The target is an AP2 domain-containing protein from unclassified Euryarchaeota.

Target sequence: MELGCGMRAMTVKGREYLYVWHYETRDGRRKQMYDYVGPAGDADARRRAGEALEAYTRRAVDEARRRLQASRIAAMAAGR

Starting nanobody, numbered sequentially along the chain: QVQLQESGGGLVQPGGSLRLSCTASESDVIIVSMGWYRQISGKERELVARIESFGPKIDYSDSVKGRFTITRDNTKNTVYLQMNSLKRGDTAVYYCNADYLSPRGPGEIWGQGTQVTVSS

All structures and effects described here come from a structural model, so they are plausible predictions that no measurement has verified.

The first mutant is R50->K + L101->M. In the starting nanobody, R50 has no steady contact, while L101 in CDR3 packs against target R8, Y19 and Y34. Computed binding goes down, and the model cannot place the mutant reliably. Flexible methionine may fit the two tyrosines less well than leucine, though either change could be responsible.

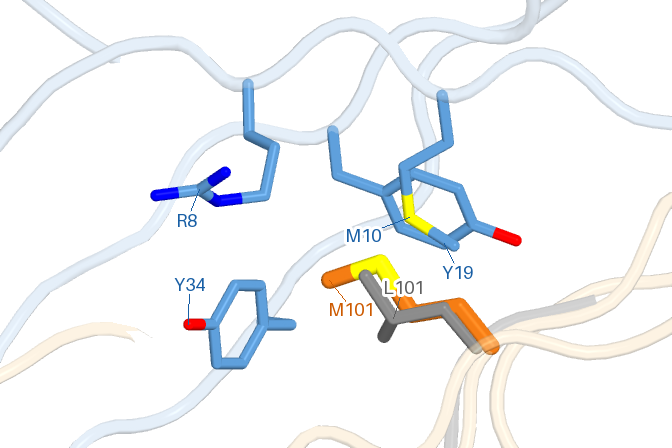
L101->M near target R8, Y19 and Y34, with the old side chain in gray, the new one in orange and target residues in blue. In every panel, a dashed line is a polar contact in that particular model; only those that persist from model to model count as bonds in the text.

L101->F + S102->T + P103->E + G105->N rewrites much of CDR3. Besides L101's packing, S102 and G105 make backbone hydrogen bonds to target Y19, and P103 rests on target M10, V12 and Y17 while its backbone bonds to target Y36. The combination is predicted to be deleterious, with no dependable binding mode. One possible cost is putting a charge on the greasy patch that proline covered.

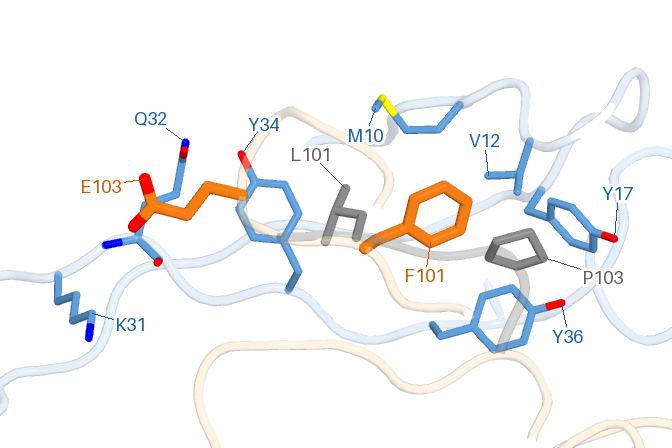
L101->F and P103->E among target M10, V12, Y17, Y34 and Y36.

D28->Y + L101->E replaces a CDR1 residue touching target V12, along with the leucine on the target's tyrosines. This is predicted to weaken binding and leaves the docking uncertain. Glutamate at 101 would probably shed water without regaining leucine's hydrophobic contact.

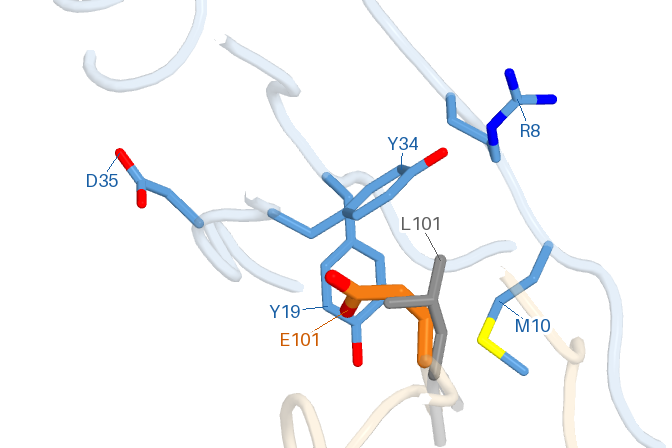
L101->E overlaid on the earlier complex, beside target R8, Y19 and Y34.

In CDR2, E52->Q + D59->R removes two acids. E52 hydrogen-bonds to target Y23 and packs on target Q32, and D59 grazes target R29 and R30. Computed binding falls, and no clear arrangement emerges. Making the binder more positive beside the target's arginines is a likely cause.

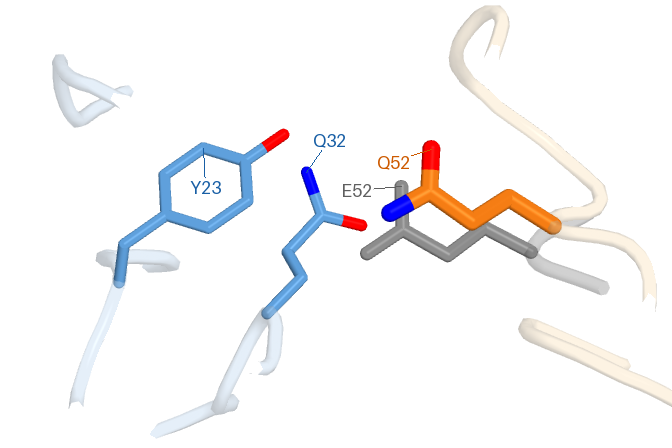
E52->Q beside target Y23 and Q32.

K57->H + P106->V alters a CDR2 lysine lying against target R30 and a CDR3 proline lying against target Y19. Computed binding goes up sharply, and this mutant becomes the incumbent, the best design so far. H57 packs on target Y23 and V106 on target Y34 and Y36, although G105 loses its hydrogen bond. Both the added aromatic contact and the removal of a positive charge near target R30 may help.

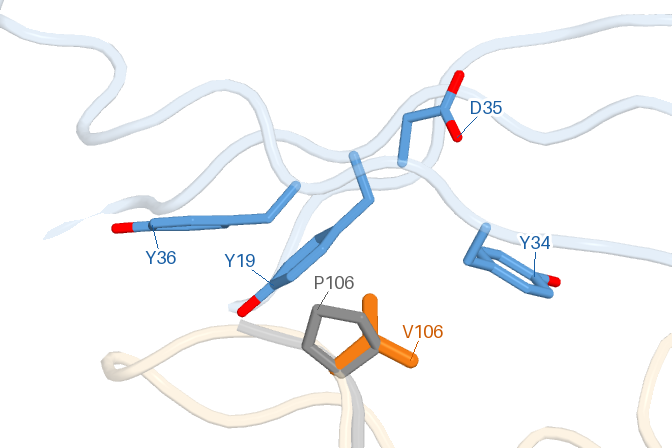
P106->V among target Y19, Y34, D35 and Y36.

Next comes V32->P + D59->F + L101->I + S102->T. In the incumbent, V32 touches target Y34, D59 now forms a salt bridge with target R29, and L101 and S102 keep their original contacts. The set is predicted to be very harmful, and its position on the target is unresolved. Phenylalanine cannot keep the salt bridge, and two adjacent beta-branched residues may distort CDR3.

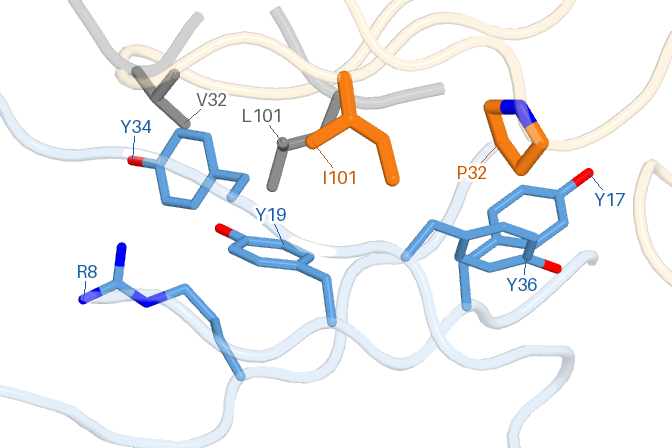
L101->I and V32->P near target R8, Y19 and Y34.

D99->Y + P103->F puts aromatic rings in place of a salt bridge to target K31 and the proline on target M10, V12 and Y17. Predicted binding weakens. The nanobody docks differently, with Y99 packing on target M7 and hydrogen-bonding to target E16, and F103 finding no steady partner. Losing two anchors probably releases the original orientation.

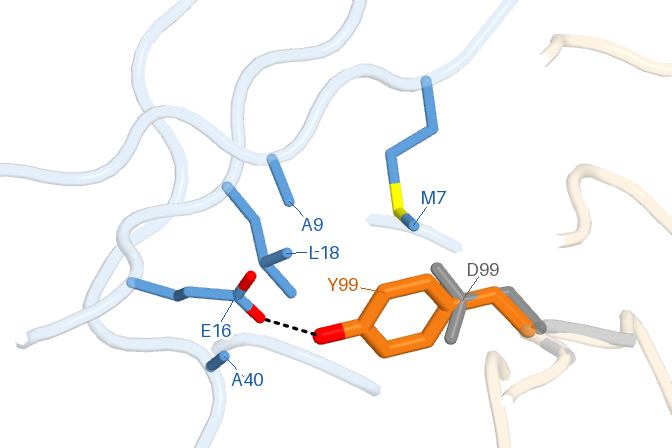
D99->Y near target M7 and E16, with the two binders superimposed.

R50->K + D59->T changes an arginine now close to the like-charged target K31, and the aspartate paired with target R29. Computed binding drops steeply, without a trustworthy model of the complex. Lysine would keep the repulsion, while threonine gives up the attraction.

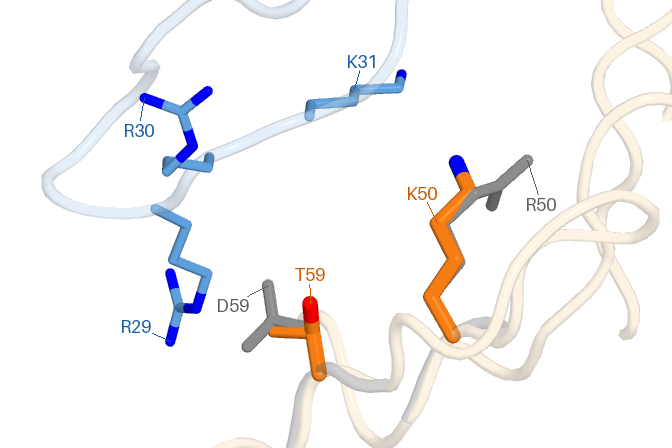
D59->T and R50->K overlaid on the earlier complex, near target R29, R30 and K31.

With F54->S + V106->S, serines replace residues that pack on target R8 and on target Y34 and Y36, respectively. The pair is predicted to be harmful. S106 and G105 gain backbone hydrogen bonds to target Y19, but S54 has no lasting contact, L101 leaves target R8 and P103 leaves target M10. The new bonds apparently do not repay the lost packing.

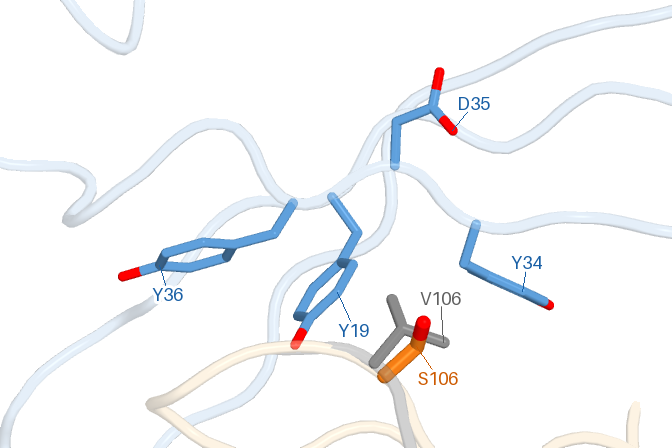
V106->S beside target Y19, Y34 and Y36.

D28->E + F54->M + L101->I + R104->M involves all three loops. D28 touches target V12, F54 and L101 share target R8, and R104 only brushes target Y36. These changes are predicted to weaken binding greatly, and the model settles on no placement. Though mostly conservative, they include another reshaping of L101, which may need a close fit to the target's tyrosines.

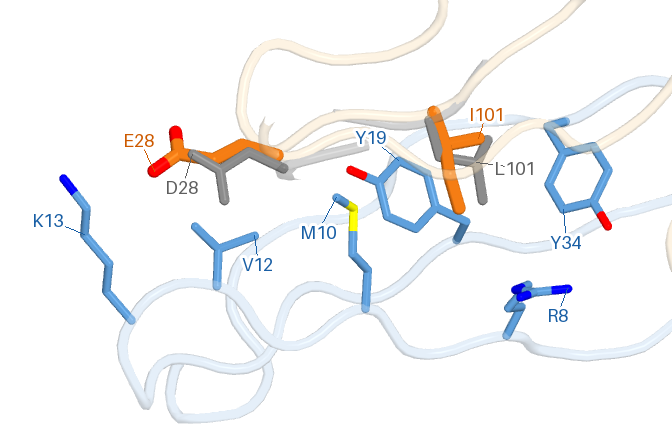
L101->I and D28->E near target R8, V12, Y19 and Y34.

V29->F + F54->W + L101->W + S102->F enlarges four side chains. V29 is at the edge of target M10, F54 lies on target R8, and L101 and S102 both engage target Y19. Computed binding goes far down, and the docking becomes unreliable. There may be no room for so many large rings.

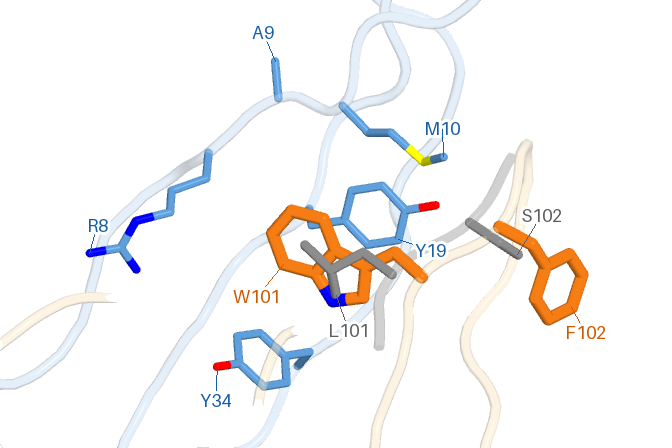
L101->W and S102->F near target R8, M10, Y19 and Y34.

V32->P + G55->P introduces prolines at a CDR1 position touching target Y34 and a CDR2 position with no steady contact. This is predicted to be beneficial, and the mutant takes over as incumbent. P32 keeps target Y34, P55 reaches target W21, and R50 packs on target K31. E52 and F54 give up target Y23 and R8, respectively, and form backbone-mediated hydrogen bonds with target Q32. The prolines may stiffen the loops in a useful shape, and V32->P is evidently tolerated in this company.

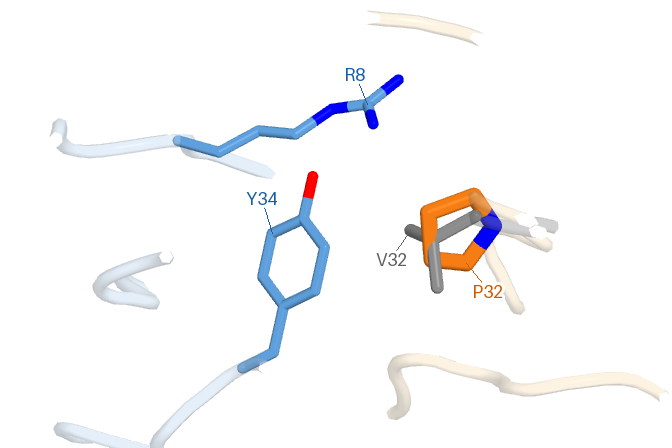
V32->P beside target R8 and Y34.

D59->Y + V106->I changes the partner of target R29 and the valine now nestled among target Y19, Y34 and Y36. The prediction is strongly deleterious, with no well-defined complex. The lost salt bridge could explain this, so isoleucine's share is unclear.

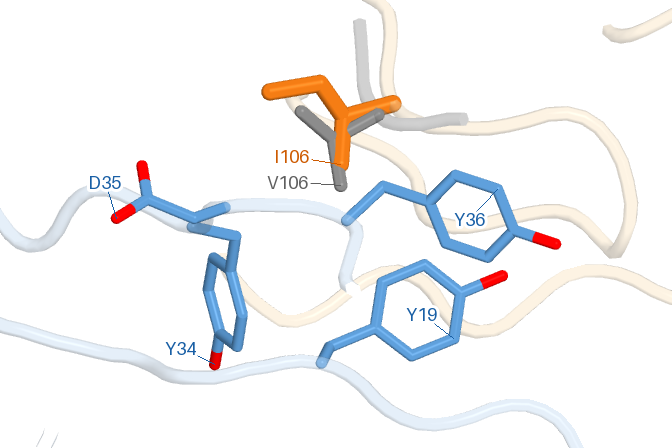
V106->I among target Y19, Y34 and Y36.

P32->L + V106->L lengthens two residues that both touch target Y34. Computed binding again falls sharply, and the model finds no convincing fit. D59 is untouched this time, suggesting that compact side chains suit one or both of these sites.

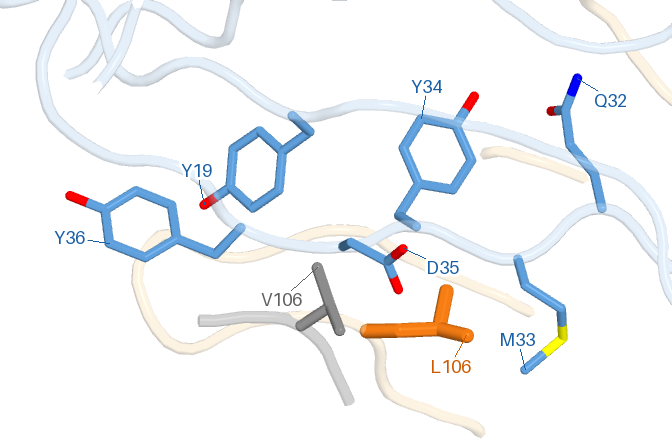
V106->L near target Y19, Y34 and Y36.

D99->E + G105->I extends the acid paired with target K31 and adds a side chain where glycine skims target Y19 and Y36. The effect is predicted to be neutral, so the incumbent stays. E99 keeps the salt bridge, and I105 makes little contact. R104 gains contacts with target Y17, Y19 and Y36, while P103 loses its hydrogen bond. Charge seems to matter more than length at 99.

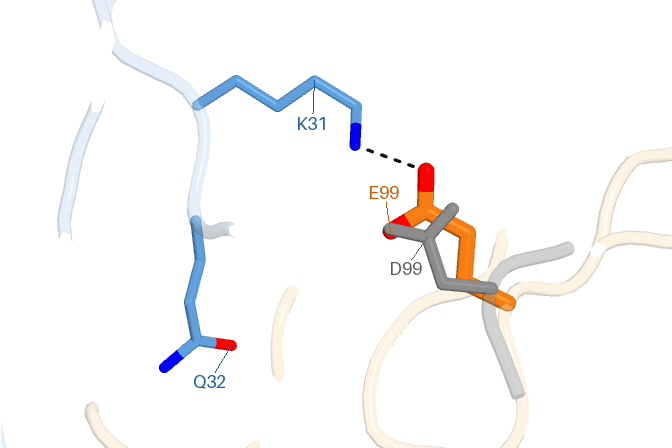
D99->E beside target K31 and Q32.

E52->L + E108->L swaps two acids for leucines. E52 now has a salt bridge to target R30 as well as its hold on target Q32, whereas E108 has no steady partner. The swap is predicted to weaken binding severely, leaving the orientation in doubt. Leucine at 52 can supply neither the charge nor the side-chain hydrogen bond, which is the likelier problem.

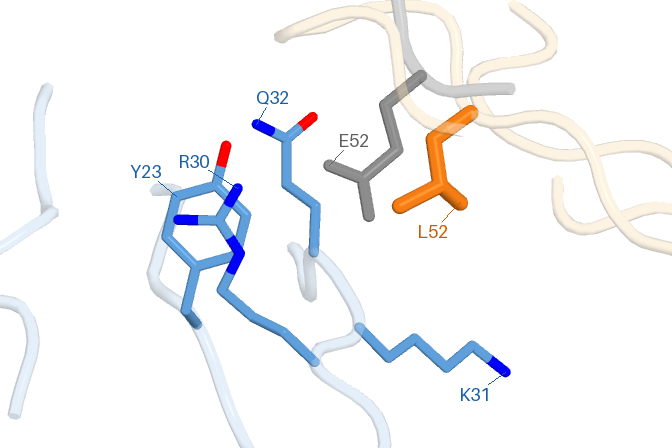
E52->L near target R30, K31 and Q32.

In S53->H + F54->H + R104->G + G105->R, the affected side chains do little: S53 has no steady contact, F54 bonds to target Q32 through the backbone, and R104 and G105 lightly touch the target's tyrosines. Computed binding goes up, making this the new incumbent. H54 keeps the bond, and the other three remain peripheral. Elsewhere, I30 gains target R8 and V106 gains target D35, while P103 loses its bond to target Y36. The contacts offer no clear explanation, though the loops may settle better.

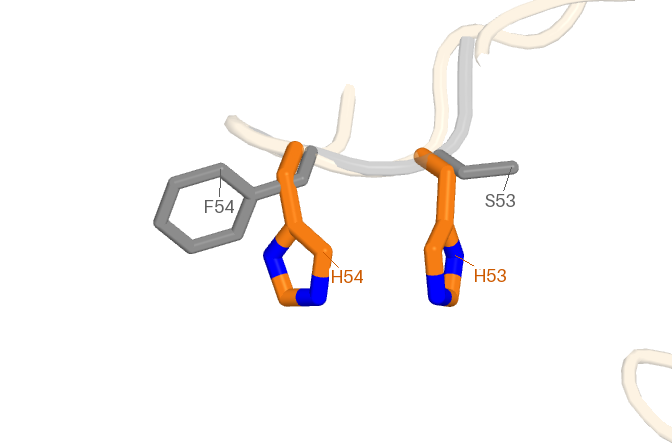
F54->H and S53->H, with no target residue close enough to be drawn.

D59->Q + G104->R + R105->Y + E108->K alters the salt bridge to target R29, two residues skirting the target's tyrosines, and an acid just within reach of target R26. It is predicted to be highly harmful. Q59 merely packs on target R29, and Y105 adds little. R104 packs on target Y17 and Y36 but sits near target R15, and K108 approaches target K31 as R50 leaves it. Lost attraction and new repulsion probably add up.

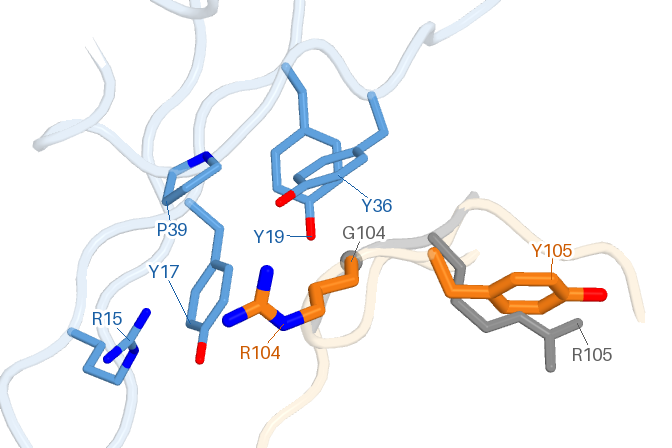
G104->R and R105->Y near target R15, Y17, Y19 and Y36.

L101->V + G104->A shortens the leucine on target Y19 and Y34 and adds a methyl group to the glycine beside target Y17, Y19 and Y36. Computed binding goes down a long way. Yet V101 touches both tyrosines, A104 bonds through the backbone to target Y19 and packs on target Y36, P55 reaches target E2, and H57 bonds to target R30. Only V106's contact with target D35 disappears. These contacts do not account for the drop, but valine may fill leucine's place poorly.

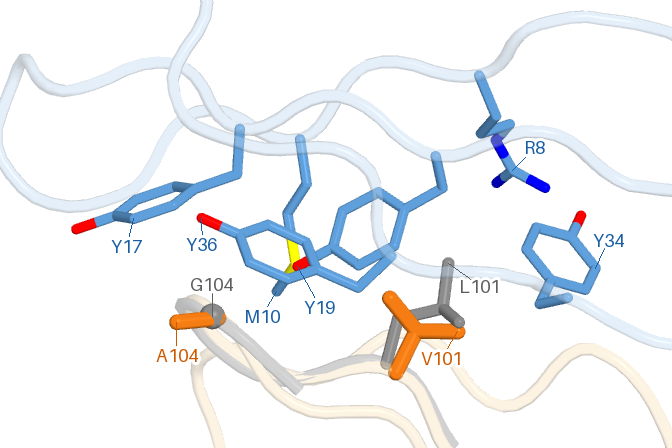
L101->V and G104->A near target Y17, Y19, Y34 and Y36.

The best design carries V32->P + S53->H + F54->H + G55->P + K57->H + R104->G + G105->R + P106->V. It is predicted to bind far more strongly than the start, through a confidently modelled interface.

Final sequence: QVQLQESGGGLVQPGGSLRLSCTASESDVIIPSMGWYRQISGKERELVARIEHHPPHIDYSDSVKGRFTITRDNTKNTVYLQMNSLKRGDTAVYYCNADYLSPGRVGEIWGQGTQVTVSS

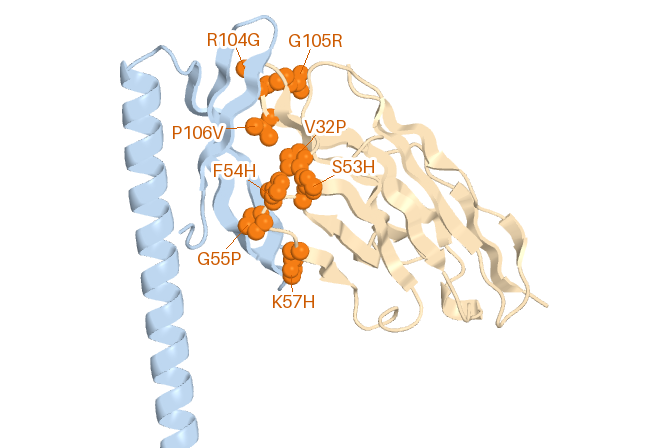
The final complex, with the target in pale blue, the binder in pale orange and the changed side chains as orange spheres.

The predictions favor a binder that covers the target's exposed strands with compact hydrophobic side chains. Binder L101 and V106 cover target Y19 and Y34, with V106 extending to target Y36. Binder P103 covers target M10, V12 and Y17, supported by D28 and I30 in CDR1, while P32 and P55 rest on target Y34 and W21. Backbone hydrogen bonds from binder S102, H54 and Y60 reach target Y19, Q32 and R29. The target's basic stretch calls for acids: binder D59 for target R29, aspartate or glutamate at 99 for target K31, and E52 near target R30 and Q32.

The predictions disfavor removing those acids, adding positive charge near target R29 to K31, and replacing binder L101, P103 or V106. Every mutant that replaces L101 or D59 has lower computed binding, although changes always come in groups, so no single one is proven responsible. The predicted gains keep these two anchors and adjust the loops around them.